Side-chain swaps in an antibody Fv against a cupin domain protein

The starting design is an antibody Fv modelled against a cupin type-2 domain-containing protein from a marine metagenome.

Target: MTEPKDLPYTIRGRELIARTDGLKVQILTLAAGEEIPWHSHTIIDDDFFCMEGPMIIETRRPGGAQQLKPGQTFKVPSGQPHRVTGVVGGSCRFLLVQGIGEHDWVPE

Starting design: VH: EVKLVESGGGLVQPGGSLKLSCATSGFTFQFKYMYWVRQNSEKRLEWVAFIYDNGSSIFYADIVKGRFTISRDNAKNTLYLQMSRLKSEDTAMYYCTRRELAPVKDKFSTIILADWGQGTLVTVSA VL: DIQMTQTTSSLSASLGDRVTISCRASQDIENYVNWYQQKPDGTVKLLIFYASKLQSGVPSRFSGSGSGTDYSLTISNLEQEDIATYFCQQPYDDLFTFGGGTKLEIL

In silico complex, binder last:
């Protein structure tokens, strides 16, 4: 696993599938009560593919939420703040495709 | 069945302090973001502060930043607003309200302020 | 901040009338607008969300419409209990803002 230690969260599972300079593909597993905290990316998009759920992706600007069942997808474009949880503090598992471009993680 | 009850309002001199409470029941408080919204003497509704379900992030309106502190006690299902260095323009009815996600279409939900308490009046007067 | 403007601060109408309350946003808010009713005793209830969706338990004589920057709440067949102040509110930004309110009185 090559995920940088500077990410400010801990989750049950992180499996790297593929990585290049501008693209990262991982499977993430959130145990009950875990989250990916509110953040944004300046260049890359996040593409979420729900594998086990349901999962919720909350957004700001504009505000709202997307609830995904297994097999459903959602893109969070660069610049948009978002938070990822299982529904009602539950667990979830998803494929995350991040790209294309320079990666960062901006706390929101 | 959802219930939000504000308390702690009253008359206070400028520069004084008050602590507001909002006791809640009928929902899973620990999973809801909570807000304070106030209504001033001109009847305008103004967002004051909100706090995430786990307390990890807190946001304030610019006009109260540095003077007010929002907090929550998930074990007691209670939201708080500590107000300090109060000014006459802080005179208002203070409501607590909970954020909810209202389904619109397919996967998408929008944000609503689903339930409001009755309010507690804060009067700041010399 | 996104400014929400209700230019009509008060409005009088008769029982059975149809009234329309307007709200304008300072930018396109993509139907991200909620409408709230505040009764004279101070009680606040959500009526409409996402410009036109009726909240559960709200009478069908309430409806919402609009797009872009211009939004409306319509009350048809006005009843005595509709005496209230009506506020629009945008959830587009997480720093919510409200319109100034339109007070409805029944003659």
């Amino acid at each position: 696993m090559t995920e940088p230690k500077d990410l400010p969260y801990t989750i049950r599972g992180r499996e790297l599938i593929a990585r290049t300079d501008g693209l990262k593909v991982q499977i993430l597993t959130l145990a009950a009560g875990e989250e990916i905290p509110w953040h944004s990316h300046t260049i890359i998009d996040d593409d979420f593919f729900c594998m086990e759920g349901p999962m919720i992706i909350e957004t700001r600007r504009p505000g709202g939420a997307q609830q995904l069942k297994p097999g459903q997808t959602f893109k969070v474009p660069s610049g948009q703040p978002h938070r990822v949880t299982g529904v009602v503090g539950g667990s979830c598992r998803f494929l995350l495709v991040q790209g294309i471009g320079e990666h960062d993680w901006v706390p929101e | 069945e959802v219930k939000l009850v504000e308390s702690g309002g009253g008359l206070v001199q400028p520069g004084g302090s008050l602590k507001l409470s909002c006791a809640t029941s009928g929902f899973t408080f620990q999973f809801k973001y909570m807000y304070w919204v106030r209504q001033n003497s001109e009847k305008r509704l103004e967002w004051v502060a909100f706090i995430y379900d786990n307390g990890s992030s807190i946001f304030y309106a610019d006009i109260v930043k540095g003077r007010f502190t929002i907090s929550r006690d998930n074990a007691k299902n209670t939201l708080y607003l500590q107000m300090s260095r109060l000014k006459s323009e802080d005179t208002a009815m203070y409501y607590c309200t909970r954020r909810e996600l209202a389904p619109v279409k397919d996967k998408f939900s929008t944000i609503i302020l689903a339930d409001w308490g009755q309010g507690t009046l804060v009067t700041v007067s010399a | 901040d996104i400014q929400m403007t209700q230019t009509t601060s008060s409005l009088s109408a008769s029982l059975g009338d149809r009234v329309t309350i307007s709200c304008r946003a300072s930018q396109d808010i993509e139907n991200y607008v909620n409408w709230y009713q505040q009764k004279p005793d101070g009680t606040v209830k959500l009526l409409i969300f996402y410009a036109s969706k009726l909240q559960s338990g709200v009478p069908s004589r309430f409806s919402g419409s609009g797009s872009g920057t211009d939004y409306s709440l319509t009350i048809s067949n006005l009843e005595q209990e509709d005496i209230a102040t009506y506020f629009c509110q945008q959830p587009y930004d997480d720093l919510f803002t409200f319109g100034g309110g339109t007070k409805l009185e029944i003659l």

Numbering runs sequentially along each chain, and residues without a chain label belong to the target. The structures and all changes in binding described here are computed predictions, not measurements.

CDR-H3 lies along a target strand, with backbone hydrogen bonds from heavy-chain S109 to A65 and from heavy-chain K107 to Q67. Heavy-chain Y33 hydrogen-bonds to W38, E58 and R83, while heavy-chain R99 and heavy-chain D53 form salt bridges with E58 and R83, respectively. The light chain covers the loop from R60 to G63. This design is the first running best.

The first mutant combines heavy-chain F108L and heavy-chain S109G, and predicted binding is much weaker. The phenylalanine originally rests against Q66, next to the serine's backbone bond with A65. The mutant cannot be placed reliably on the target, so its contacts are unknown. A smaller side chain beside a flexible glycine may loosen the loop.

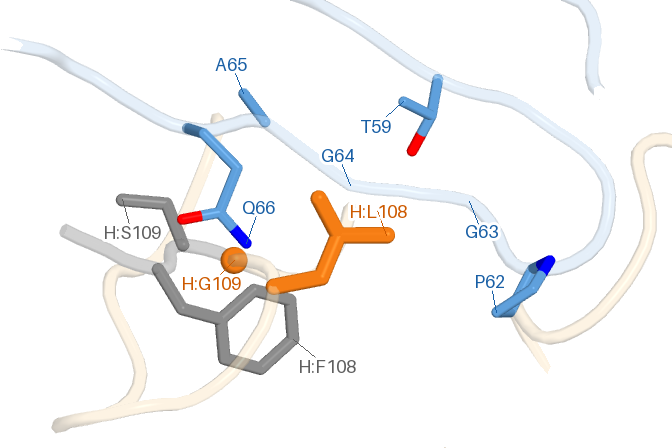
Heavy-chain F108L and S109G laid onto the earlier pose near T59 and P62 to Q66, with old side chains gray, new ones orange and target residues blue. In every panel, a dashed line is a polar contact in that particular model; the text goes by what most predictions agree on, which may be fewer bonds.

Heavy-chain D53E with light-chain Y92N is predicted to impair binding severely. The longer glutamate still pairs with R83. The asparagine stays against P62 but bonds to the G63 backbone through its side chain instead of its main chain. Nearby, light-chain D94 loses its salt bridge to R60, and light-chain D93 gains one to R61. These modest rearrangements do not clearly explain so large a drop.

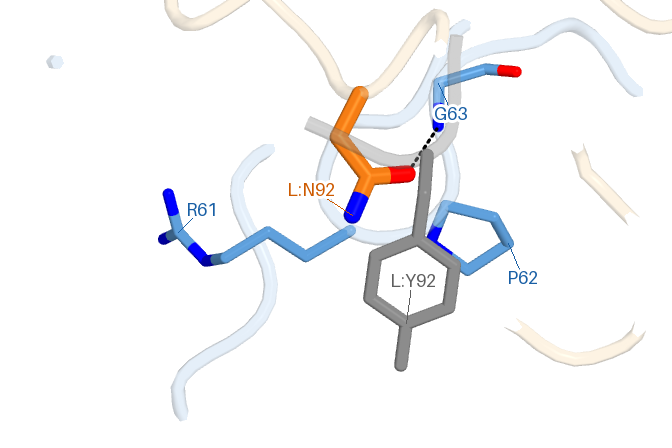
Light-chain Y92N beside R61, P62 and G63.

With heavy-chain Y33I and heavy-chain D53V, predicted binding is far weaker. Neither new residue keeps a steady contact, so the hydrogen bonds to W38, E58 and R83 disappear along with the R83 salt bridge. Heavy-chain Y52 settles against R83, but packing probably cannot replace polar partners for this charged patch.

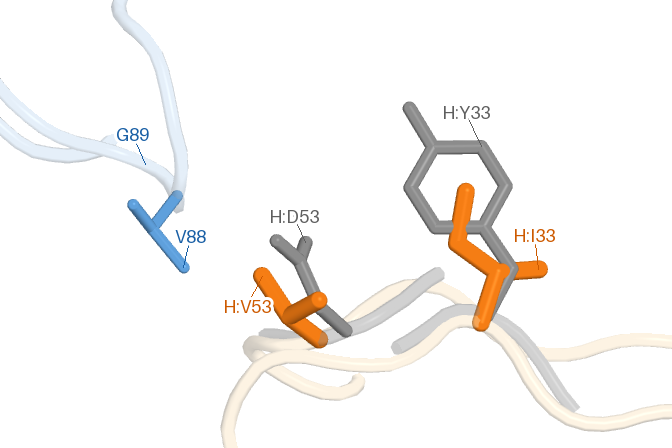
Heavy-chain Y33I and D53V, with the old binder laid onto the new pose and V88 and G89 drawn.

Pairing heavy-chain Y33M with heavy-chain F108Q is predicted to diminish binding sharply. No trustworthy pose emerges to show why. Methionine lacks the hydroxyl that suits W38, E58 and R83, and glutamine removes the ring beside Q66, so either loss could matter.

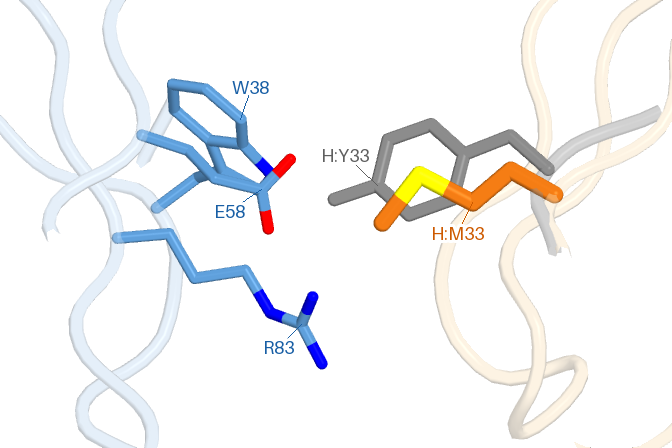
Heavy-chain Y33M with W38, E58 and R83.

The next mutant carries heavy-chain Y52N and heavy-chain F108Y, and its predicted binding is much weaker. The new tyrosine adds hydrogen bonds to T59 and the backbones of P62 and G64. The asparagine, however, only grazes R83, giving up the old ring's contacts with W38 and R60. Heavy-chain D53 also loses its salt bridge. The losses around CDR-H2 seem to outweigh the new bonds.

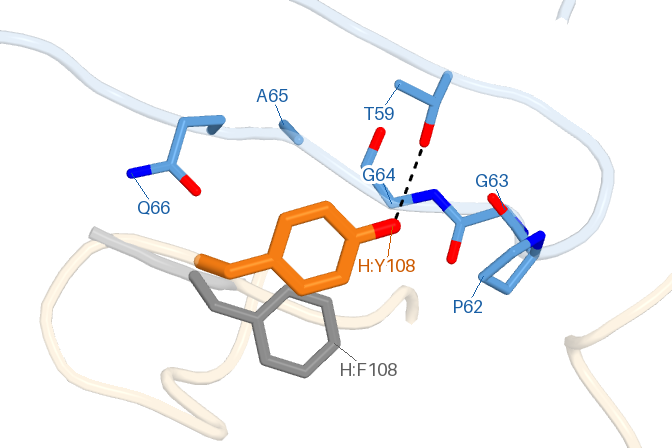
Heavy-chain F108Y among T59 and P62 to Q66.

Heavy-chain F31Y together with heavy-chain K107T is predicted to improve binding. The tyrosine keeps the contact with V88 and extends it to G89. The threonine gives up the lysine's bond to the T73 backbone but retains the backbone pairing with Q67 and the packing against L68 and Q72. It also hydrogen-bonds to Q66 and leans on Q67. A short, branched residue that favors strands plausibly suits this spot, though the two contributions cannot be separated. Both swaps enter the running best.

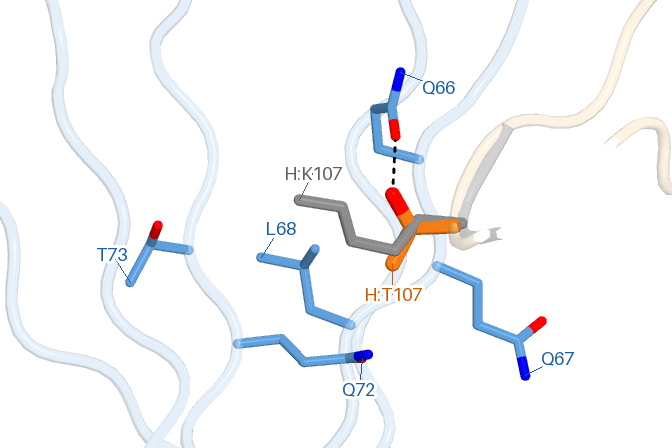
Heavy-chain K107T against Q66, Q67, L68, Q72 and T73.

On this background, heavy-chain D53L and light-chain Y92N make predicted binding far weaker. Leucine finds no lasting partner in place of the R83 salt bridge. Heavy-chain N54 also lets go of E35, and heavy-chain Y31 of G89. The light-chain asparagine holds P62 and makes backbone bonds with R61 and G63, so the visible damage lies mainly on the heavy-chain side.

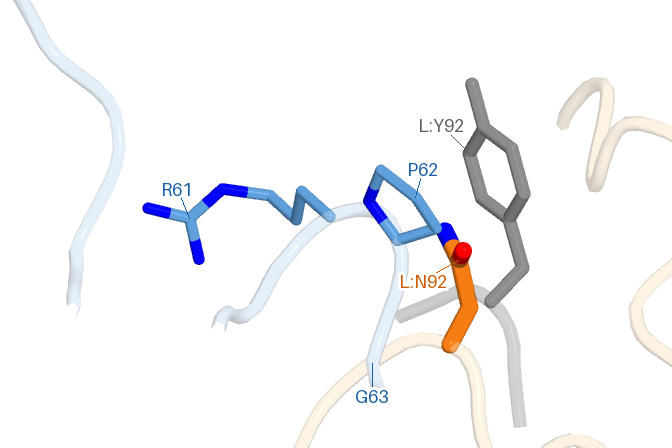
Light-chain Y92N at the target loop of R61, P62 and G63.

Heavy-chain L101F and light-chain D94E come next, and predicted binding is stronger. Where leucine touches A65, the larger ring covers both A65 and E58. The glutamate still lies against R60, but its salt bridge goes to R61, and light-chain Y92 gains packing on R61 too. Extra reach with similar chemistry may help at either site. This mutant becomes the running best.

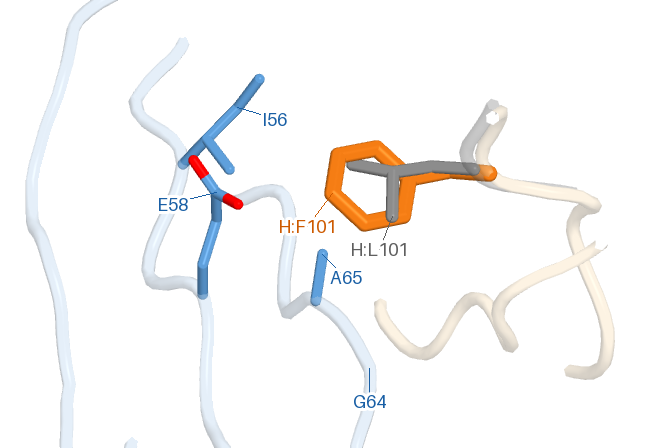
Heavy-chain L101F near I56, E58, G64 and A65.

Heavy-chain S109K, combined with the reversion light-chain E94D, is predicted to impair binding greatly. Lysine keeps the backbone bond to A65 and adds no contact of its own, while the aspartate returns the salt bridge from R61 to R60. Heavy-chain T107 loses its packing on Q67 and L68, and new contacts with W38 and G64 apparently do not compensate. Either a disturbed fit along the strand or the shorter acid could be responsible.

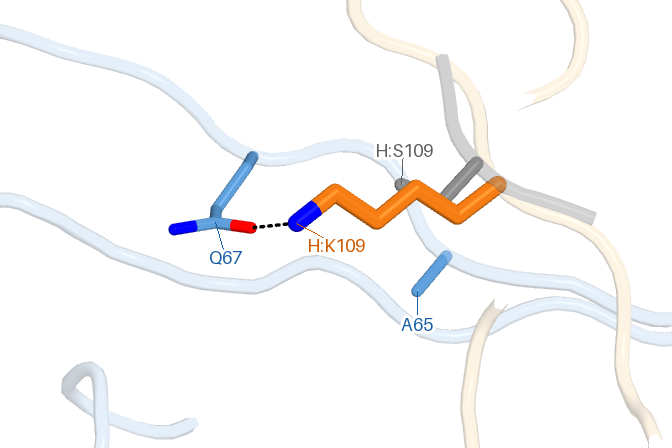
Heavy-chain S109K beside A65 and Q67.

For heavy-chain R99K with heavy-chain F101H, predicted binding is much weaker. The contacts do not explain this, since lysine still pairs with E58 and histidine still covers E58 and A65. Arginine's broad charged group or phenylalanine's nonpolar ring may simply fit better.

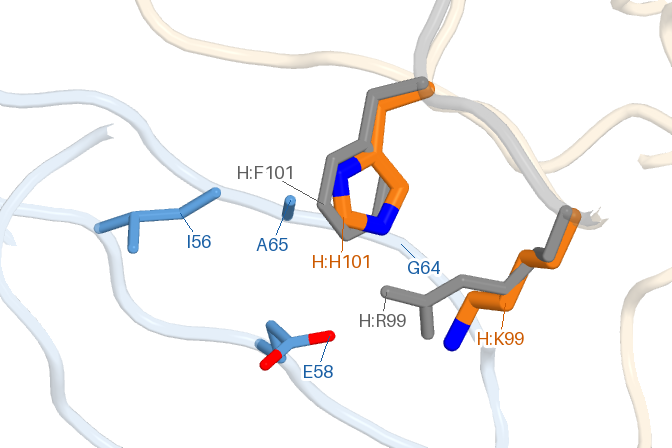
Heavy-chain R99K and F101H around I56, E58, G64 and A65.

Swapping in heavy-chain S109I and light-chain E94M is predicted to diminish binding steeply. Isoleucine keeps the backbone bond and adds packing from A65 to Q67. Methionine touches W38 and R60 but cannot form the R61 salt bridge. Light-chain Y92 also slips off R61, and heavy-chain I111 off G63. Losing the acid beside two arginines is a plausible cause, although the isoleucine may contribute.

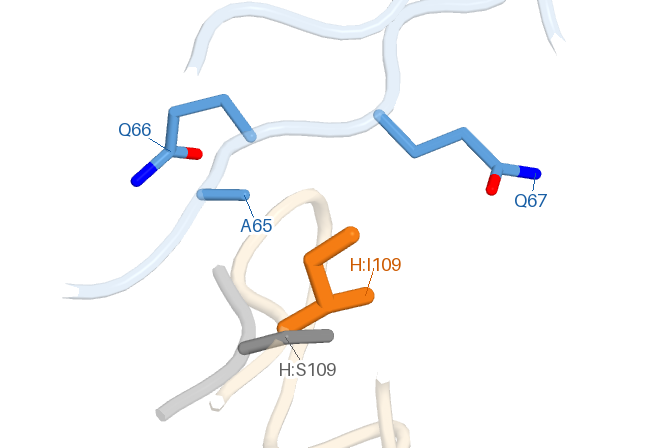
Heavy-chain S109I along A65, Q66 and Q67.

Heavy-chain Y52S plus heavy-chain D53G gives weaker predicted binding. Neither small residue holds the target, so the old contacts with W38, R60 and R83 go. Heavy-chain Y33 loses its bonds to E58 and R83, and heavy-chain N54 its bond to E35. Heavy-chain S57 and heavy-chain F59 pick up R60, which may soften the loss.

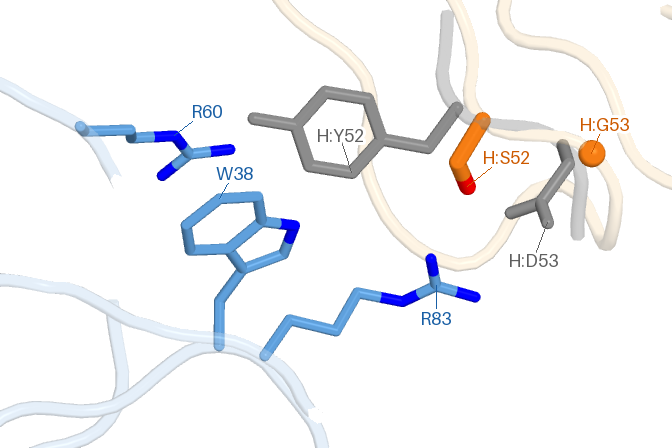
Heavy-chain Y52S and D53G facing W38, R60 and R83.

With heavy-chain Y31L and light-chain P91W, predicted binding is essentially unchanged. Leucine keeps V88 but not G89, and tryptophan, like the proline before it, only brushes G63. Both positions may be tolerant, unless opposite effects cancel. Neither swap is carried forward.

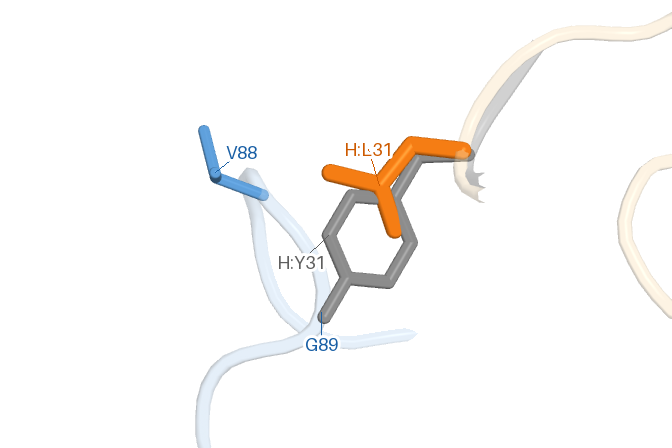
Heavy-chain Y31L next to V88 and G89.

Heavy-chain S109L with light-chain Y92K is predicted to boost binding. Leucine preserves the backbone bond to A65 and adds packing against A65 and Q67. Lysine keeps the P62 contact and the backbone bond to G63 while giving up the tyrosine's contacts with R61. The added packing may explain the gain, but isoleucine packs similarly in a mutant that fares badly, so side-chain shape or the accompanying swap probably matters. Both swaps are kept.

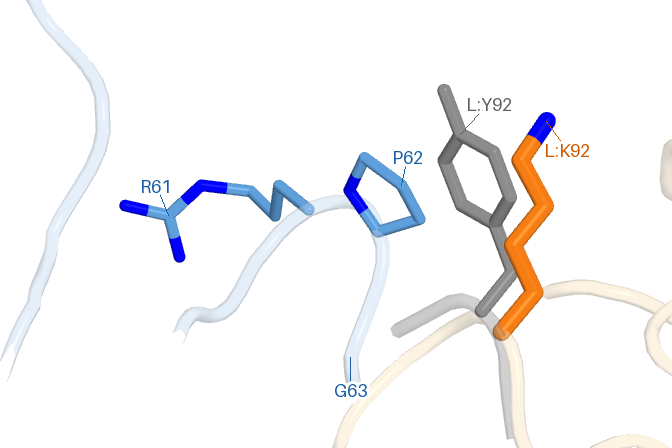
Light-chain Y92K alongside R61, P62 and G63.

This mutant is the best design overall. It carries heavy-chain F31Y, L101F, K107T and S109L, with light-chain Y92K and D94E. Its predicted binding is far stronger than that of the starting design, and its interface is modelled with confidence.

Final design: VH: EVKLVESGGGLVQPGGSLKLSCATSGFTFQYKYMYWVRQNSEKRLEWVAFIYDNGSSIFYADIVKGRFTISRDNAKNTLYLQMSRLKSEDTAMYYCTRREFAPVKDTFLTIILADWGQGTLVTVSA VL: DIQMTQTTSSLSASLGDRVTISCRASQDIENYVNWYQQKPDGTVKLLIFYASKLQSGVPSRFSGSGSGTDYSLTISNLEQEDIATYFCQQPKDELFTFGGGTKLEIL

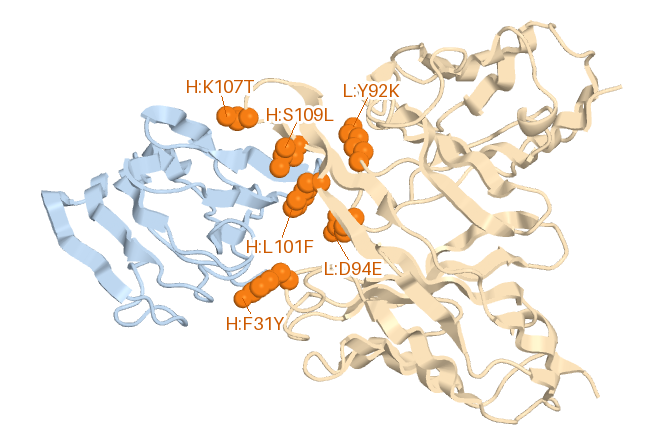
The whole final complex, with the target pale blue, the binder pale orange and side chains that differ from the start as orange spheres.

The predictions favor a binder that keeps polar partners around W38, E58 and R83: tyrosines at heavy-chain 33 and 52, aspartate at heavy-chain 53 and arginine at heavy-chain 99. Along the target strand, they favor backbone pairing with A65 and Q67, supported by threonine at heavy-chain 107, leucine at heavy-chain 109 and phenylalanines at heavy-chain 101 and 108. At the R60 to G63 loop, the preferred combination is a glutamate at light-chain 94 that reaches R61 and a lysine at light-chain 92 that holds P62 and G63, though tyrosine also serves there. Heavy-chain 31 suits a side chain that covers V88, such as tyrosine.

Because all swaps come in pairs, these preferences are inferences. The predictions argue against nonpolar or very small residues in the polar cluster, against replacing heavy-chain F108, and against removing the acid at light-chain 94. Even swaps that conserve charge deserve caution at heavy-chain 53 and 99, where keeping a salt bridge does not ensure that predicted binding holds.